Q: The target is a bacterial EVE domain-containing protein: MFAIKAEISDPRVNAFTFTAQKTMYGGKHIAKGDTVFVFASENEGGQGLIARGIVTSVEAIAKKHGVTRQTPRVSISVRRTALAERTLGRSDLKQFTDWNDGRPGTELNFKFYRQATNKIVGISEEAAAFLSGFF

The starting binder is a nanobody, numbered sequentially along its chain: QVQLVESGGGLVQAGGSLRLSCAASGSISGINIMGWYRQAPGKERELVAAITVKRGTPYYADSVKGRFTISRDNAKNTVYLQMNSLKPEDTAVYYCAALDIVTLDYYWGQGTQVTVSS

Predicted complex (target, then binder):
Amino acid sequence: MFAIKAEISDPRVNAFTFTAQKTMYGGKHIAKGDTVFVFASENEGGQGLIARGIVTSVEAIAKKHGVTRQTPRVSISVRRTALAERTLGRSDLKQFTDWNDGRPGTELNFKFYRQATNKIVGISEEAAAFLSGFF
Amino acid sequence: QVQLVESGGGLVQAGGSLRLSCAASGSISGINIMGWYRQAPGKERELVAAITVKRGTPYYADSVKGRFTISRDNAKNTVYLQMNSLKPEDTAVYYCAALDIVTLDYYWGQGTQVTVSS
Repeated sequence: MFAIKAEISDPRVNAFTFTAQKTMYGGKHIAKGDTVFVFASENEGGQGLIARGIVTSVEAIAKKHGVTRQTPRVSISVRRTALAERTLGRSDLKQFTDWNDGRPGTELNFKFYRQATNKIVGISEEAAAFLSGFF
Repeated sequence: QVQLVESGGGLVQAGGSLRLSCAASGSISGINIMGWYRQAPGKERELVAAITVKRGTPYYADSVKGRFTISRDNAKNTVYLQMNSLKPEDTAVYYCAALDIVTLDYYWGQGTQVTVSS
């Protein structure tokens, strides 16, 4: 399963389009039909977890010639299947700092808020189960 | 102050079945997901199955899909794990777990031993 943190203009939409997003932590393997949890980036005015959806399209972005290091990027479309019923964001997750404790909050803090860049990430089954409790 | 009480573990031959139960009591209004983790000797604890409290949406680890079924009895605040086609590698201590999404606290049972002999 996957999660994305990105700029969200209108959190109420039933379909999202995310262009040329960085992928990290296995996020490059995102495919049509995958479940994705959507976080609205706090750096762009969001409040964290807002939605769950199904990936409806994926387009890998060609690497630029002459650039030796490039984080893989993809564009995705997401059909929303649920809205979050509880808030979960940076202020909630930053408390999970024992990086080796195996907790879902720690995984999400590490992947999304240790470096607050927008990105698509792979998440464990434990993290997906944790996030599902907010729906 | 959430208490989780597991039951139903035991010794079974490979190919057999067991049903685990976990009853939740106490201040359970914030509990929004319940599930089962297992830990074999010398291994890390791993998620086996989870179910959301309100909608009953199940989640399974790949290693148990098609063999295990999680379900919930809303009236009793009890979750069940039906374990079929058991294998020796399913041998572990099984822990009930619950997430309170208001406090972000996990609660754990004391565990019940499942042993699958070949």

How does it sit?

A: CDR3 residues L99, I101, L104 and Y106 cover a largely hydrophobic target patch that includes L88, P104, F130 and F134. CDR1 meets target A129 and G133, while K54 and R55 in CDR2 form salt bridges with target E85. Framework residues Y37, L47 and D62 lie by target E125 and E126. All structures and binding effects here are computed, and only experiments could confirm them.

Q: What happens with R55->E, which reverses a CDR2 charge paired with target E85?

A: Computed binding goes up sharply, making this variant the incumbent. E55 forms a salt bridge with target R52 instead. Removing a positive charge near that arginine may matter more than the new pairing.

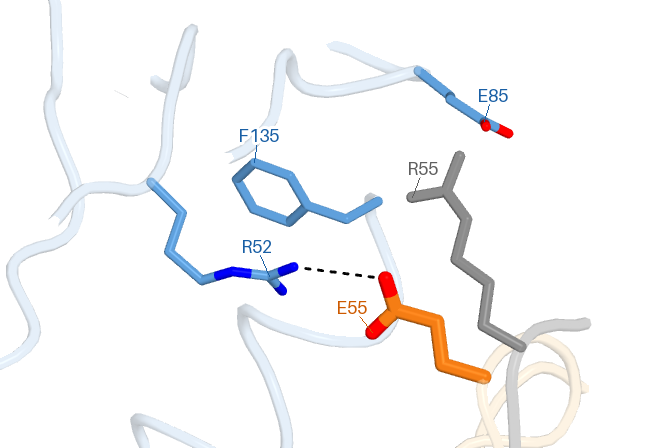
R55->E near target R52, E85 and F135, with the old side chain gray, the new one orange and target residues blue. Here and below, any dashes link polar atoms that lie close in one sampled model; some don't hold up in repeat predictions, and the text doesn't count them.

Q: In CDR1, N32 rests against target G133 and hydrogen-bonds to its backbone. What about N32->G?

A: The edit is predicted to be tolerated, with no real gain, so the incumbent stays. Glycine only grazes G133, which suggests that the hydrogen bond contributes little.

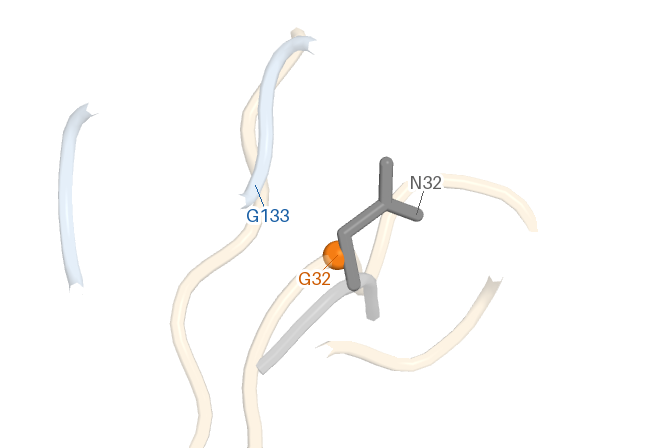
N32->G beside target G133.

Q: Its neighbor I33 touches target A129, F130 and G133. How does I33->L fare?

A: This variant is predicted to bind better and becomes the incumbent. L33 keeps only the contact with A129, so added contacts cannot explain the gain. Moving the branch farther from the backbone may let it sit more comfortably against the target helix.

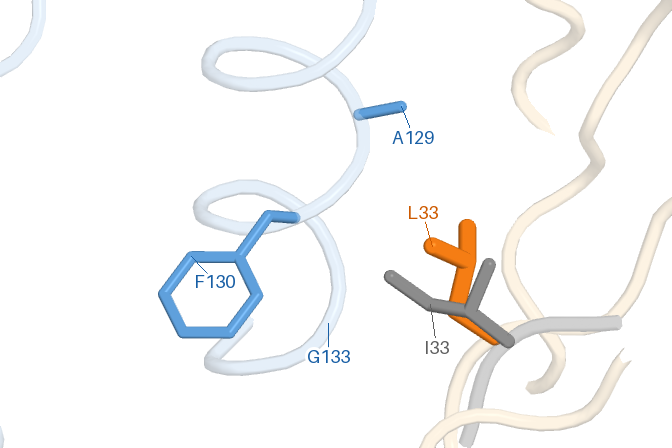
I33->L beside target A129, F130 and G133.

Q: L104 in CDR3 nestles among target L88, D92, F96 and F134. What does L104->W do?

A: Computed binding goes down steeply, and leucine stays. Tryptophan keeps those partners and also reaches target F130, but its rigid double ring probably fits the hollow poorly.

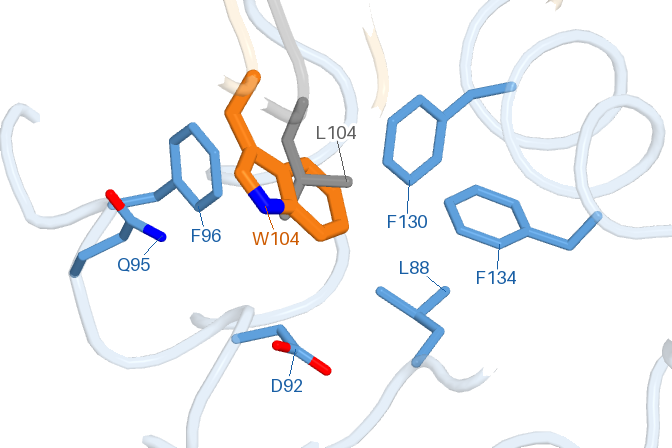
L104->W among target L88, D92, Q95, F96, F130 and F134.

Q: And L33->A, shortening the side chain that meets target A129?

A: That is predicted to be damaging, so L33 is kept. Alanine loses A129 and just brushes target G133, while binder Y37 loses its hold on target E126. A methyl group seems too small to support this part of the interface.

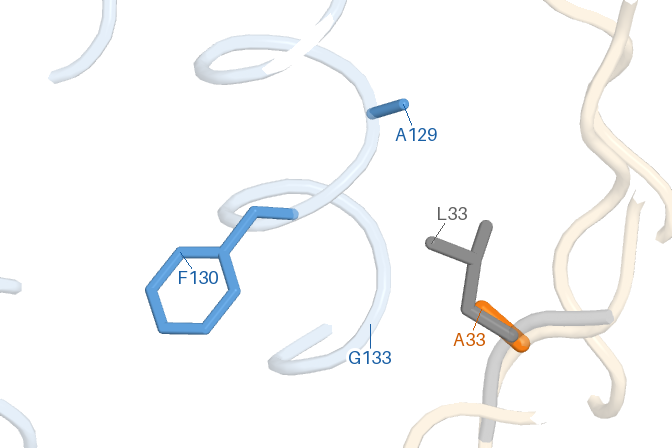
L33->A near target A129, F130 and G133.

Q: I101 in CDR3 lies against target R86, G133 and F134. What comes of I101->V?

A: The edit is predicted to be advantageous and is carried forward. Valine keeps all the same partners, and binder N32 gains a hydrogen bond to the backbone of target F135. A slightly smaller hydrophobic side chain may let the nearby loops settle more closely.

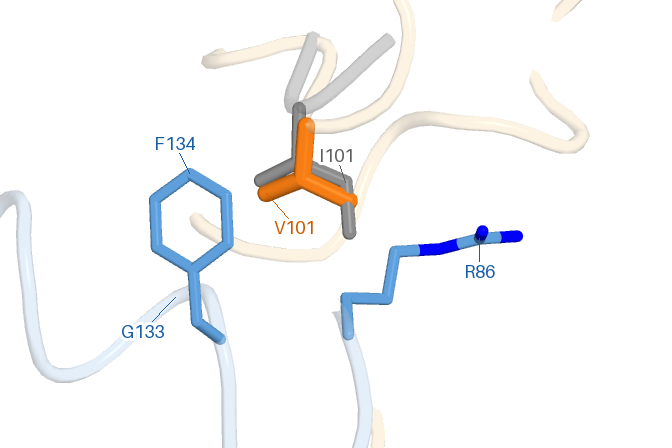
I101->V against target R86, G133 and F134.

Q: N32 now hydrogen-bonds to the backbone of both target G133 and F135. What about N32->Y?

A: The variant is predicted to bind worse and is dropped. Tyrosine touches target R86 and G133 but makes neither hydrogen bond. Since glycine is tolerated here, the ring's bulk is a likelier cause than the missing bonds alone.

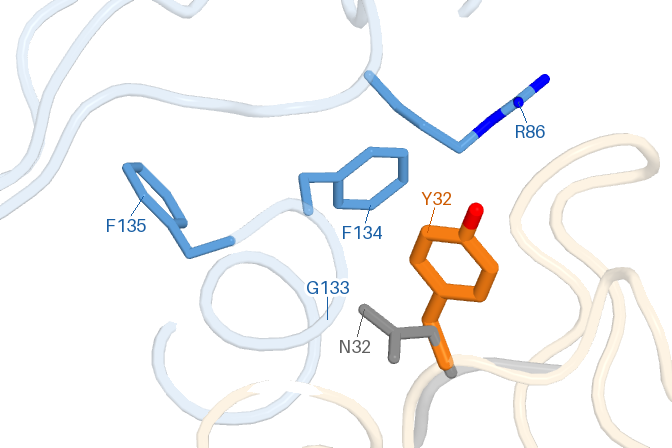
N32->Y near target R86, G133, F134 and F135.

Q: V102 in CDR3 makes only glancing contact with target R86. Does V102->L change anything?

A: Computed binding is essentially unchanged, and valine stays. Leucine also just skims R86, so this position probably lies too far out for the extra carbon to count.

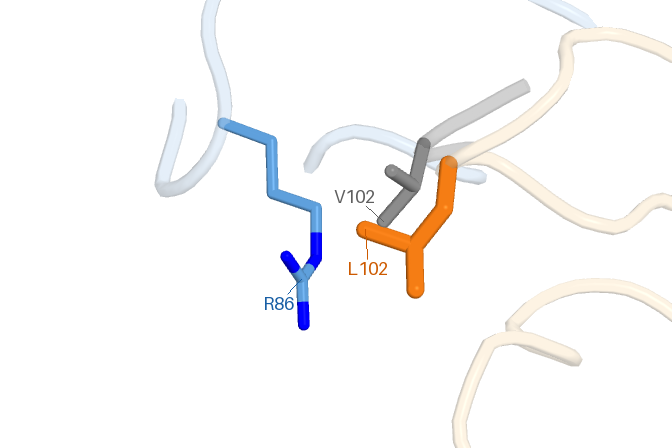
V102->L near target R86.

Q: How does L104->F fare in the hollow lined by target L88, D92, F96 and F134?

A: Computed binding goes down, leaving the incumbent in place. Phenylalanine keeps L88, D92 and F134 but loses F96. It is hydrophobic like leucine, so the likely problem is shape: a flat ring cannot fill the space as a branched chain does.

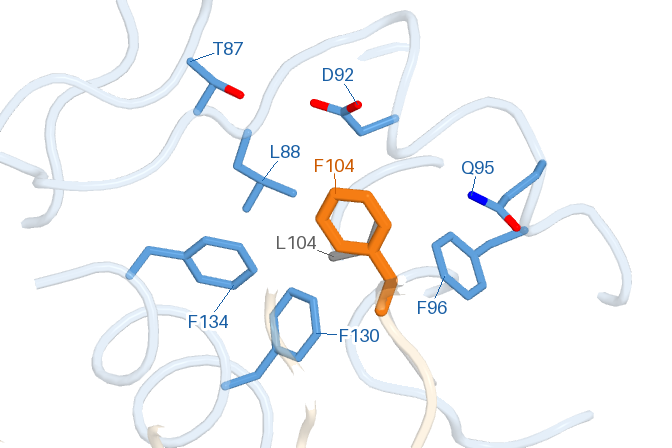
L104->F among target T87, L88, D92, Q95, F96, F130 and F134.

Q: In the incumbent, L33 lightly touches target A129, F130 and G133, while Y106 in CDR3 lies on target P104 and F130. What if L33->Y and Y106->D come together?

A: The pair is predicted to be severely damaging and is not kept. The variant has no reliable modelled placement, so its contacts are unknown. A ring at 33 could crowd the helix, and aspartate at 106 could leave a charge on a hydrophobic surface, but neither edit can be singled out.

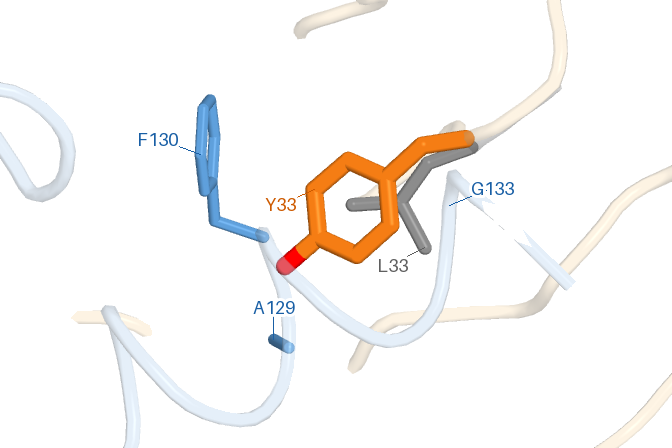
L33->Y near target A129, F130 and G133, with the variant overlaid on the incumbent's pose.

Q: E55 pairs with target R52 and leans on target F135. What does E55->G do?

A: The variant is predicted to bind about as well, and E55 stays. Glycine has no lasting contact with the target, so the salt bridge appears dispensable. This supports the idea that the earlier gain comes mainly from removing arginine.

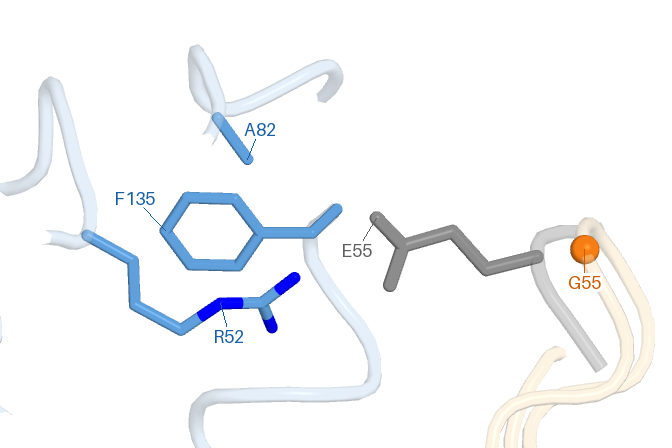
E55->G near target R52, A82 and F135.

Q: V53 in CDR2 makes no consistent target contact. What about V53->I together with E55->Y, which replaces the partner of target R52 and F135?

A: Computed binding goes up, and both edits enter the incumbent. Y55 hydrogen-bonds to target E85 and rests against it and F135, while I53 still has no stable contact. Either the ring's contacts or a change in loop shape could be responsible, and this variant cannot separate them.

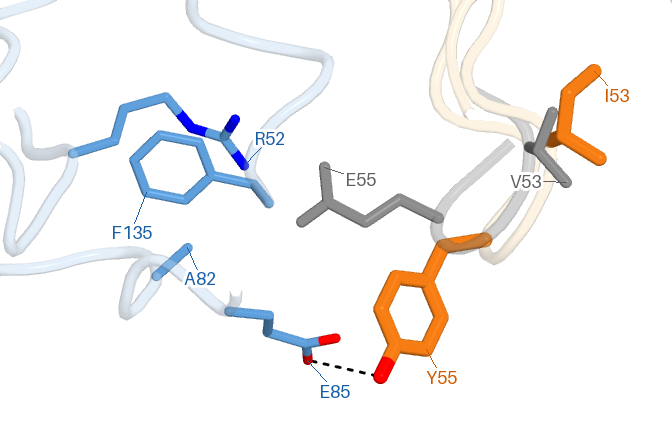
E55->Y and V53->I, shown with target R52, A82, E85 and F135.

Q: With I53 in place, what does Y55->E do to the position now touching target E85 and F135?

A: The reversal is predicted to be tolerated, without improvement, so Y55 remains. Glutamate recovers the salt bridge with target R52 and still touches F135. With the two residues about equal here, I53 is the likelier source of the previous gain. Its contacts do not explain this, though it might help shape CDR2.

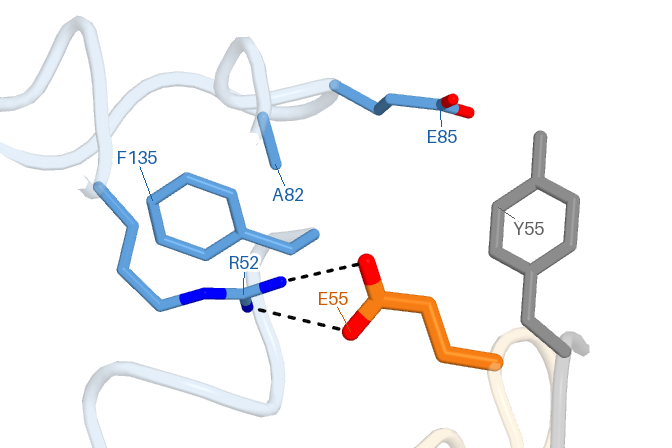
Y55->E near target R52, A82, E85 and F135.

Q: V101 sits against target R86, G133 and F134. How about V101->Q?

A: This variant is predicted to bind worse, so valine is retained. Q101 touches R86 and hydrogen-bonds to it through its own backbone, but loses G133 and F134. A longer, polar side chain seems a poor substitute for compact hydrophobic contact with that phenylalanine.

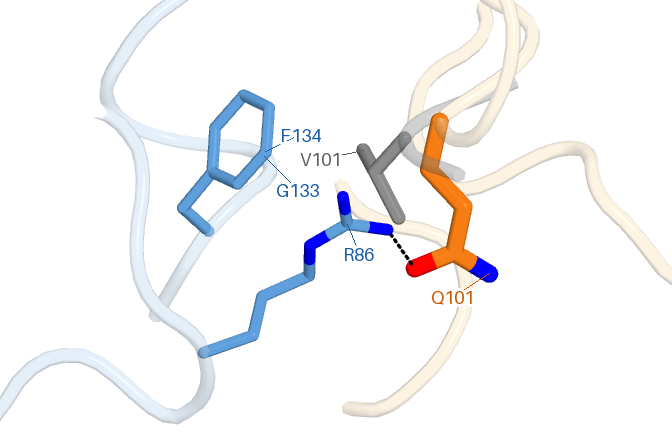
V101->Q near target R86, G133 and F134.

Q: G30 in CDR1 has no persistent contact with the target. What follows from G30->N?

A: Computed binding holds steady, and the incumbent is unchanged. Asparagine finds no partner either, as fits a position outside the interface.

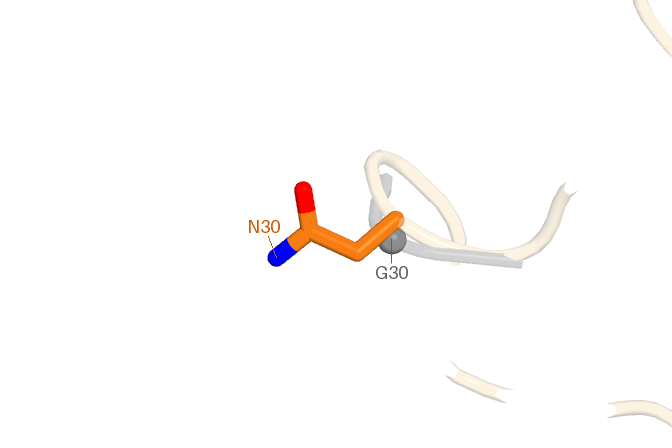
G30->N, with no target residue close enough to be drawn.

Q: What about L104->H, again among target L88, D92, F96 and F134?

A: It is predicted to be highly damaging and is discarded. Histidine keeps those neighbors and adds a hydrogen bond to the backbone of target T87. That bond probably cannot repay the cost of burying a polar ring where even hydrophobic rings seem to fit poorly.

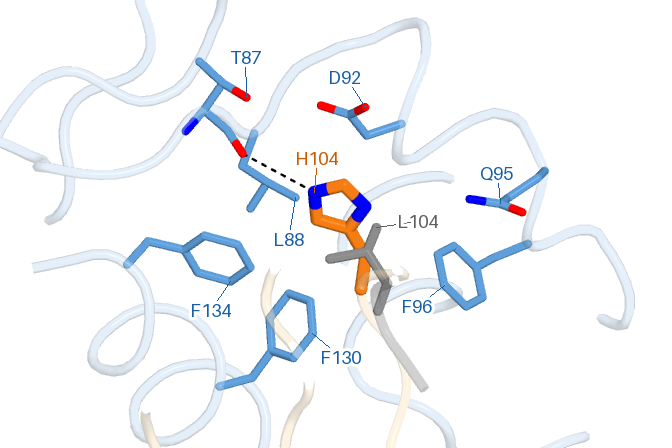
L104->H among target T87, L88, D92, Q95, F96, F130 and F134.

Q: L99 in CDR3 presses on target F130. What happens with L99->Q?

A: The variant is predicted to bind far worse, so L99 stays. Glutamine hydrogen-bonds to the backbone of F130 in place of the hydrophobic contact. Binder V101 also loses target G133 and F134, and binder Y106 loses target P104, suggesting that leucine helps seat the whole loop.

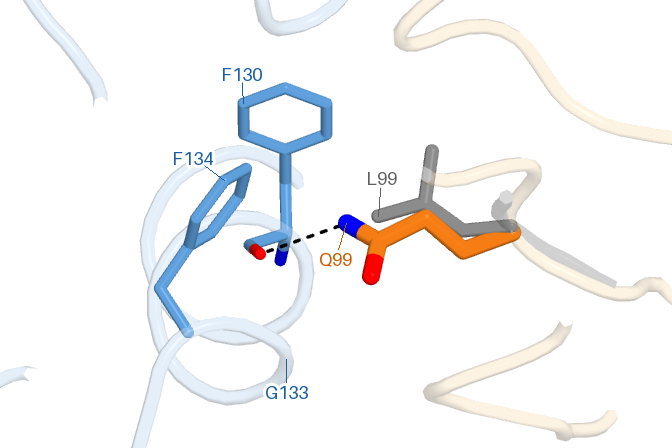
L99->Q near target F130, G133 and F134.

Q: Which design is best overall?

A: The incumbent carrying I33->L, V53->I, R55->Y and I101->V. It is predicted to bind far better than the start, with a confidently modelled interface.

Its sequence is: QVQLVESGGGLVQAGGSLRLSCAASGSISGINLMGWYRQAPGKERELVAAITIKYGTPYYADSVKGRFTISRDNAKNTVYLQMNSLKPEDTAVYYCAALDVVTLDYYWGQGTQVTVSS

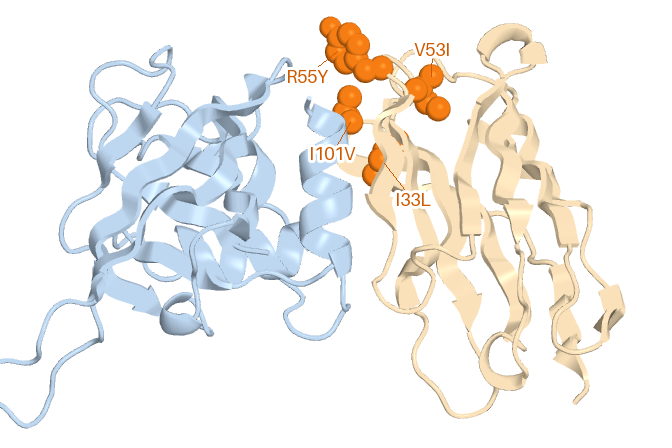
The whole final complex, with the target pale blue, the binder pale orange and side chains that differ from the start as orange spheres.

Q: What does this target want from a binder?

A: The predictions favor compact aliphatic side chains in CDR3: L99 on target F130, V101 by target G133 and F134, and L104 among target L88, D92, F96 and F134. Rings at 104 and glutamine at 99 or 101 lower computed binding, even when they add hydrogen bonds. Binder Y106 covers target P104 and F130, though it is never varied alone.

In CDR1, leucine is favored at 33 over isoleucine or alanine, and 32 accepts asparagine or glycine better than tyrosine. In CDR2, isoleucine appears helpful at 53, while 55 accepts tyrosine, glutamate or glycine. The residue to avoid there is arginine, probably because target R52 is close. Positions 30 and 102 seem to matter little. Above all, the predictions favor a well-fitted hydrophobic cover over target F130 and F134.